# A nanobody against a Rickettsiales 8-oxo-dGTP diphosphatase

The target, 8-oxo-dGTP diphosphatase from unclassified Rickettsiales: MNVAAAILIYNDKILGFKRKPSKNKYTSCKYEFPGGKVKKNEKIQDTLRREIKEELDLDLGKTTLFFQNDYTYPEFSVSLHFYISRLNKLNFSLKEHIEFKTLEVKDLRTVDWLLADYPVIKYIEGNTSLLKELI

The starting nanobody (VHH): QVQLVESGGGLVQAGGSLRLSCAASRSVSRIWVQGWYRQAPGKQRELVADIYSNGVTVYADSVKGRFTIARDNAKNTAYLQMNSLKPEDTAVYYCNALYMDDEPEDLWGQGTQVTVSS

The two are predicted to dock like this:
Amino acid sequence: MNVAAAILIYNDKILGFKRKPSKNKYTSCKYEFPGGKVKKNEKIQDTLRREIKEELDLDLGKTTLFFQNDYTYPEFSVSLHFYISRLNKLNFSLKEHIEFKTLEVKDLRTVDWLLADYPVIKYIEGNTSLLKELI
Amino acid sequence: QVQLVESGGGLVQAGGSLRLSCAASRSVSRIWVQGWYRQAPGKQRELVADIYSNGVTVYADSVKGRFTIARDNAKNTAYLQMNSLKPEDTAVYYCNALYMDDEPEDLWGQGTQVTVSS
């Protein structure tokens, strides 16, 4: 299964989005980078734009592949494709999430992320210079 | 419980080389990132190099081109080849791994002294 996710940057801070409560202990109330499953015959960047529009009512500008990794849950495996995109303003709507935060890199570990996002969190922490160059 | 077993290090003259080793105490598939941080006296711990399970590597700017990280996935062992060593590389080098079961956990080795004499 392939997933596209957006690392949204605003004023050099990283946006995290808190998921709604649910019965799934792995996802309930965890922070995430918004995105979703790639549909059959859909290009990954088209998935990204569709999911972000659905979840945030936001039209993304330029997107750049930043990081990719695989993660295995007990029931399935996922290939995660993280794209970075800069926002000039916070003019989106939370259509599926209950809150968002703008976080400095040093503060990323102050919230609980989806487990599958921790490799990219560690990648961000180790690549702050590259992150600034790409945005 | 997974532990990181470190080896290598020591005293070397400037321009010399050292190779650090970091092995997981048992073979596990839940180590997603493995690498080294270092801490010199009076300074904060800083990332030196990481290697990800997908083969991506990250290096601090100060070591790019001189240090090479690699991993033997069958042995859950990472290696840091340190070439063209400088006195500024003198530090305690800590192996680190991102281990993920139900929760993320940073595993740390006990540290290995690297001393580069001028």

The site on the target spans a strand, F67 to Y71, and a helical surface bearing R109, L115, Y118, P119, K122 and Y123, with loop residues such as N127 alongside. Numbering is sequential along each chain and follows no antibody scheme. All structures and substitution effects here are computed rather than measured. Each mutant is compared with its parent, the best design so far.

## The CDR3 loop and CDR2

Q: Does the binder substitution P104V tend to improve or spoil binding?

A: It is predicted to spoil it badly. In the parent, P104 of CDR3 rests against the target's L115 and Y118. The mutant cannot be placed reliably, so its contacts are unknown. Proline restricts the backbone and may hold the loop in a shape that valine does not.

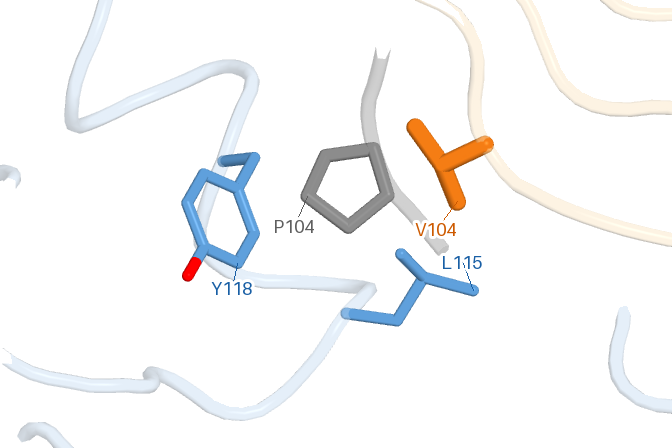
P104V laid onto the parent's pose near target L115 and Y118, with the old side chain gray, the new one orange and target residues blue. Dashes in these pictures mark polar contacts in a single prediction; the text goes by what most predictions agree on, which may be fewer bonds.

Q: Briefly: V58A with P104V, and binding?

A: The pair is expected to impair it severely. Besides replacing the proline, it shortens CDR2's V58, which lies against target Y123 and N127. No dependable pose emerges, and since P104V does badly alone, the alanine's share is unclear.

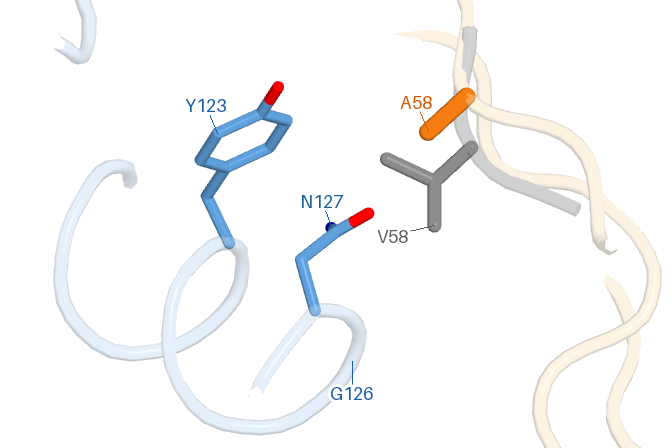
V58A with target Y123, G126 and N127.

Q: Where does the D102S mutant land relative to the parent?

A: Below it, by prediction. D102 in CDR3 only grazes target Y26 and L115, and the mutant's placement is uncertain. Such faint contacts do not explain the loss.

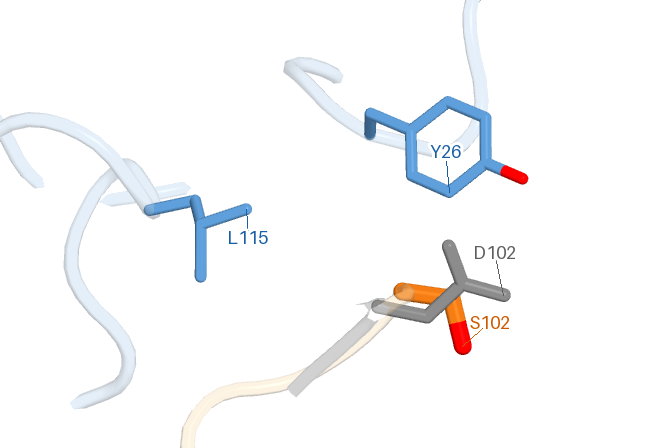
D102S with target Y26 and L115.

## Around the target's K122

Q: True or false: D50N with V58M would boost affinity.

A: False; predicted affinity goes down. In CDR2, D50N removes a negative charge at the edge of target K122, while V58M lengthens the side chain that meets target Y123 and N127. Either could be responsible, and there is no trustworthy pose to consult.

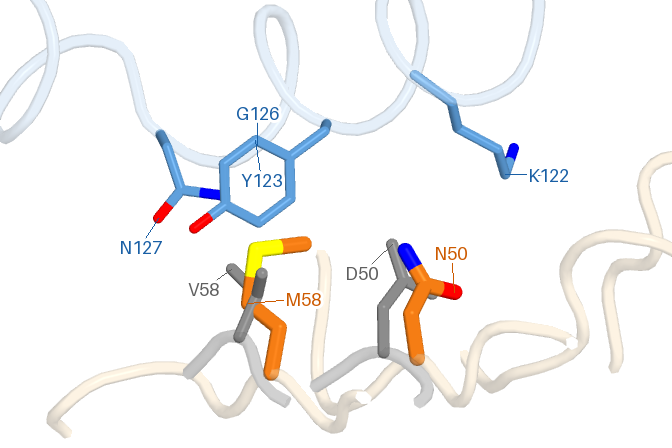
V58M and D50N with target K122, Y123, G126 and N127.

Q: Does V33S with M100V compromise binding?

A: It doesn't; it greatly strengthens modelled binding, and this mutant becomes the parent. In CDR1, V33 leans on target K122, whereas S33 hydrogen-bonds to it. In CDR3, the shorter V100 keeps methionine's contacts with target Y71 and L115 but gives up Y118 and P119.

Elsewhere, the binder's D50 gains a salt bridge to K122, and its framework Y37 loses a hydrogen bond to that lysine. More polar surroundings plausibly suit the lysine's charge, but neither substitution is tested alone, so the credit belongs to the pair.

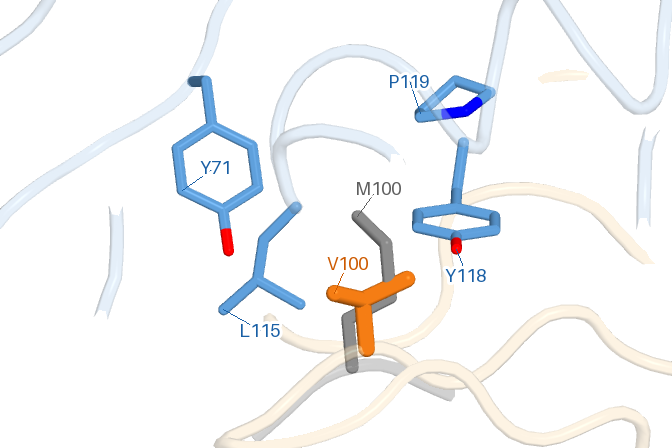
M100V with target Y71, L115, Y118 and P119.

## CDR2 and the target's Y123

Q: Would Y52W tend to improve binding or spoil it?

A: It is predicted to spoil it greatly. The binder's Y52 sits against target F67 and Y123 and hydrogen-bonds to the backbone of K122 and Y123. With tryptophan, no convincing complex forms, perhaps because the larger ring system does not fit.

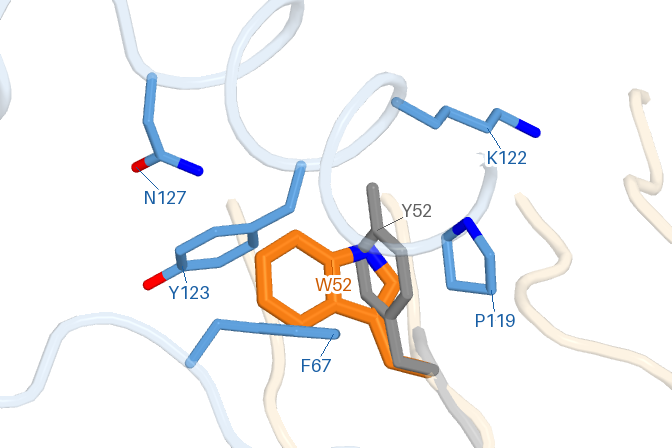
Y52W laid onto the parent's pose, with target F67, P119, K122, Y123 and N127.

Q: In short: V58A alone, and binding?

A: It sharply impairs computed binding. The binder's V58 reaches target Y123 and N127, but alanine reaches only Y123. Valine's branched side chain seems to supply packing that a lone methyl group cannot.

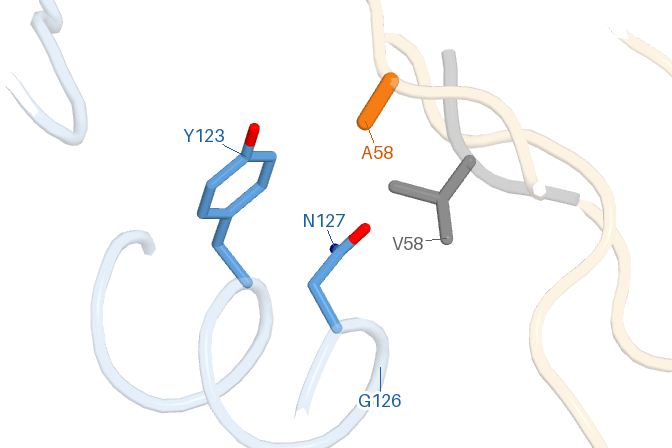
V58A with target Y123, G126 and N127.

Q: Where does Y52N with D106Q land relative to the parent?

A: Far below it in the prediction. Y52N removes the ring that meets target F67 and Y123. D106Q neutralizes a CDR3 residue that, in this parent, forms salt bridges with target R109 and K122. The mutant has no reliable pose, and the two effects cannot be separated.

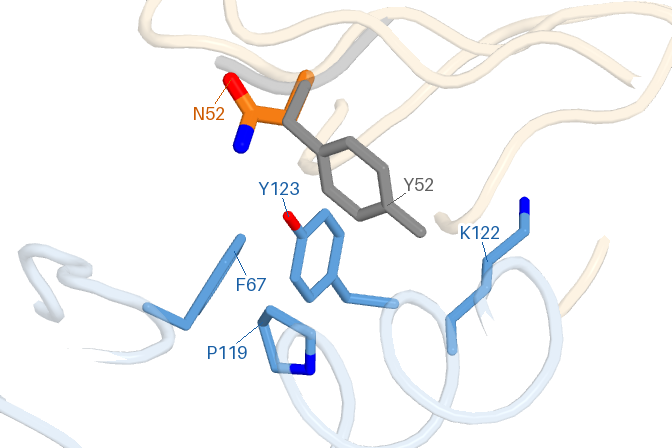
Y52N laid onto the parent's pose, with target F67, P119, K122 and Y123.

## Along the target's strand

Q: True or false: W32Y with P104V would raise affinity.

A: False; expected affinity falls. CDR1's W32 covers target N69, D70, Y71 and P119. The mutant docks differently, with Y32 instead touching target L115 and hydrogen-bonding to its backbone, while V104 meets Y118 as the proline does. Tryptophan's broad ring may help anchor the binder on the strand, though W32Y is not tested alone.

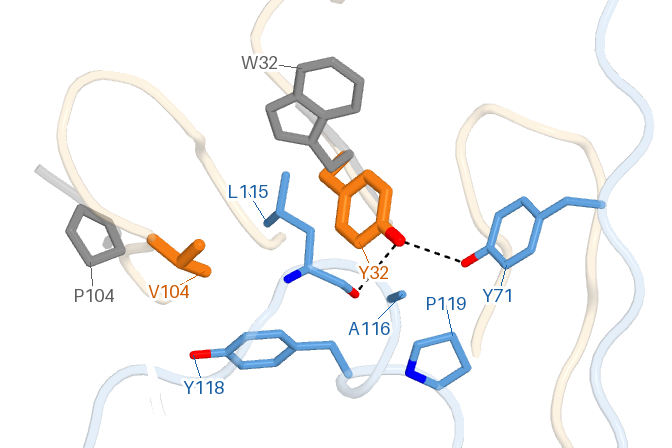
W32Y and P104V, with the parent laid onto the new pose beside target Y71, L115, A116, Y118 and P119.

Q: Is binding compromised by D50R with N54Q?

A: Yes, predicted binding is severely compromised. The binder's D50 pairs with target K122, and its N54 hydrogen-bonds to the backbone of target Q68. Arginine could repel the lysine, and the longer glutamine could misalign the hydrogen bond. Without a settled pose, both remain conjecture.

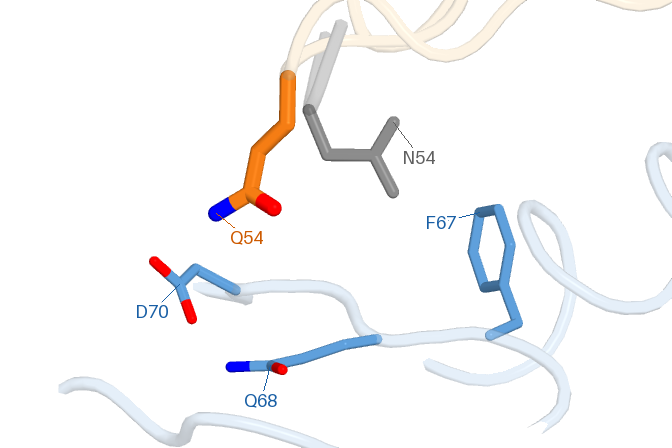
N54Q laid onto the parent's pose, with target F67, Q68 and D70.

## The ends of CDR3

Q: Does D106R tend to help or harm binding?

A: It is predicted to harm it greatly. The binder's D106 forms salt bridges with target R109 and K122, and the mutant cannot be docked with confidence. Reversing the charge probably turns attraction into repulsion.

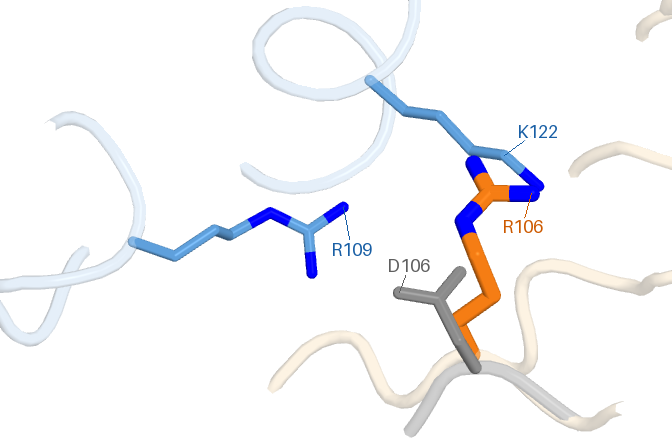
D106R laid onto the parent's pose, with target R109 and K122.

Q: Briefly: A97V and binding?

A: It strongly impairs modelled binding. The binder's A97 hardly reaches target K122, and the mutant's position is unresolved, so contacts offer no explanation. The extra bulk might disturb the base of the loop.

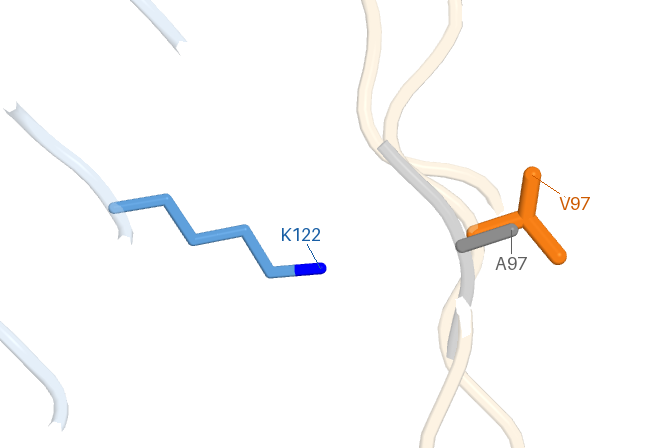
A97V with target K122.

## Facing the target's F67, Y118 and Y123

Q: Where does Y52F land relative to the parent?

A: Above it, by prediction, and it becomes the new parent. The binder's F52 lacks tyrosine's hydrogen bonds to the target backbone, but stays against F67 and Y123 and also packs against K122. Together with the tryptophan and asparagine mutants, this suggests that a ring of this size matters and the hydroxyl is dispensable. A hydrogen bond does not always repay the cost of taking a polar group out of water.

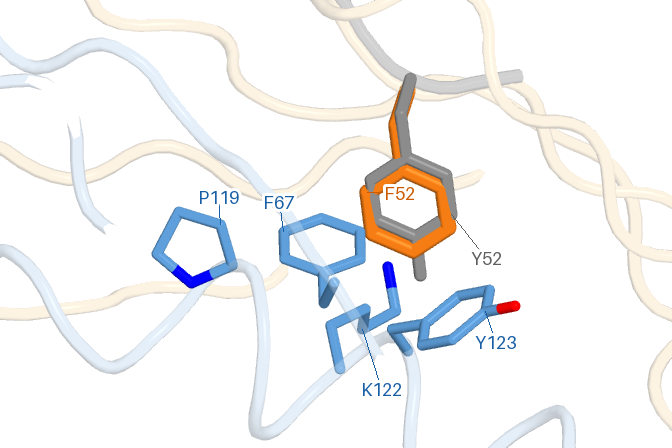
Y52F with target F67, P119, K122 and Y123.

Q: True or false: V58I with P104V would boost affinity.

A: False; computed affinity drops steeply. The pose shifts, and I58 meets target K122 and Y123 in place of valine's Y123, G126 and N127. Binder position 104 trades target Y118 for Y73 and L115.

The binder's W32 leaves target N69 and gains Y73 and A116, and its Y37 hydrogen-bonds to target R109. Its L47 and N54 lose their packing against target G126 and F67, respectively. This mutant alone cannot show which substitution drives the movement.

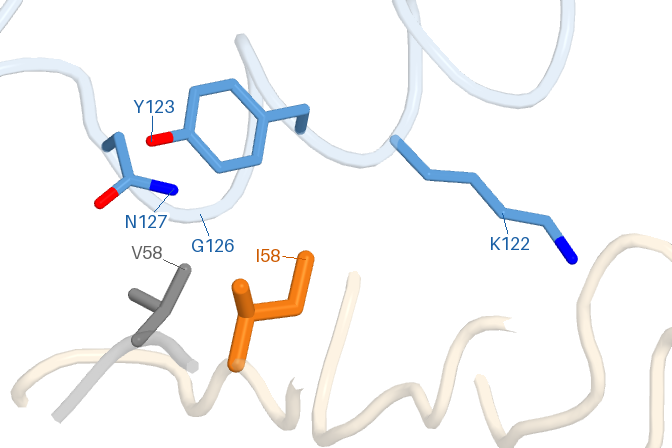
V58I with target K122, Y123, G126 and N127.

Q: Does P104V by itself compromise binding in this parent?

A: Yes, predicted binding suffers heavily. The pose shifts, and binder position 104 moves from target Y118 to L115. The binder's W32 exchanges target N69 and P119 for L115, and its L47 loses target G126. New hydrogen bonds from binder Y37 to target R109 and E125 apparently do not compensate. The proline may help set the whole binder's alignment, and V58I need not be the cause of the previous loss.

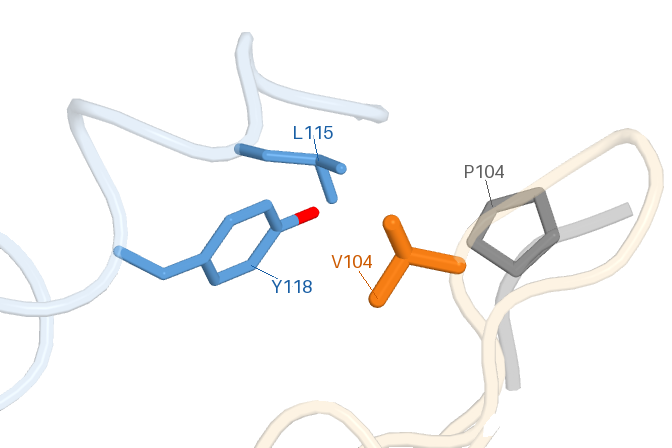
P104V, with the parent laid onto the new pose beside target L115 and Y118.

## The whole interface

The best design carries V33S, Y52F and M100V. Its interface is confidently modelled, and it is predicted to bind far better than the starting nanobody.

Its sequence: QVQLVESGGGLVQAGGSLRLSCAASRSVSRIWSQGWYRQAPGKQRELVADIFSNGVTVYADSVKGRFTIARDNAKNTAYLQMNSLKPEDTAVYYCNALYVDDEPEDLWGQGTQVTVSS

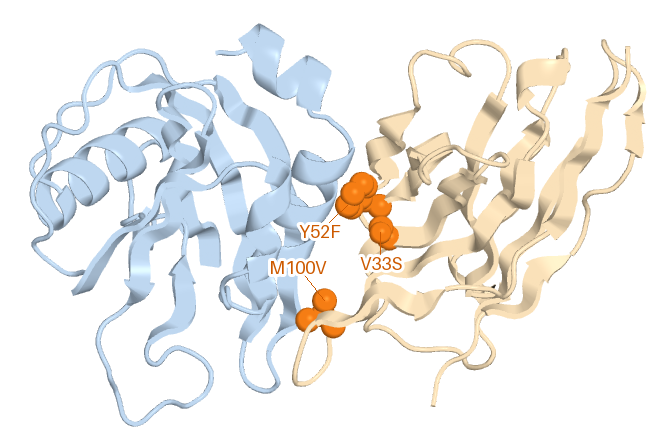
The final complex, with the target pale blue, the binder pale orange and the side chains from V33S, Y52F and M100V as orange spheres.

The predictions favor a binder that surrounds target K122 with polar and acidic partners: hydrogen bonds from S33 and N96, and salt bridges from D50 and D106, the latter also reaching target R109. S33 is supported only together with V100, which rests on target L115.

Around this center, they favor closely fitted nonpolar side chains. The binder's F52 suits target F67 and Y123, its V58 spans Y123, G126 and N127, its W32 covers N69, Y71 and P119, and its L98 and P104 meet Y118.

They argue against tryptophan at binder position 52, alanine at 58, valine at 104 and arginine at 106. Replacing D50 also looks unfavorable, though only paired substitutions test it. Even A97V and D102S, at positions that scarcely contact the target, lower predicted binding, so light contact does not mean a residue is free to change.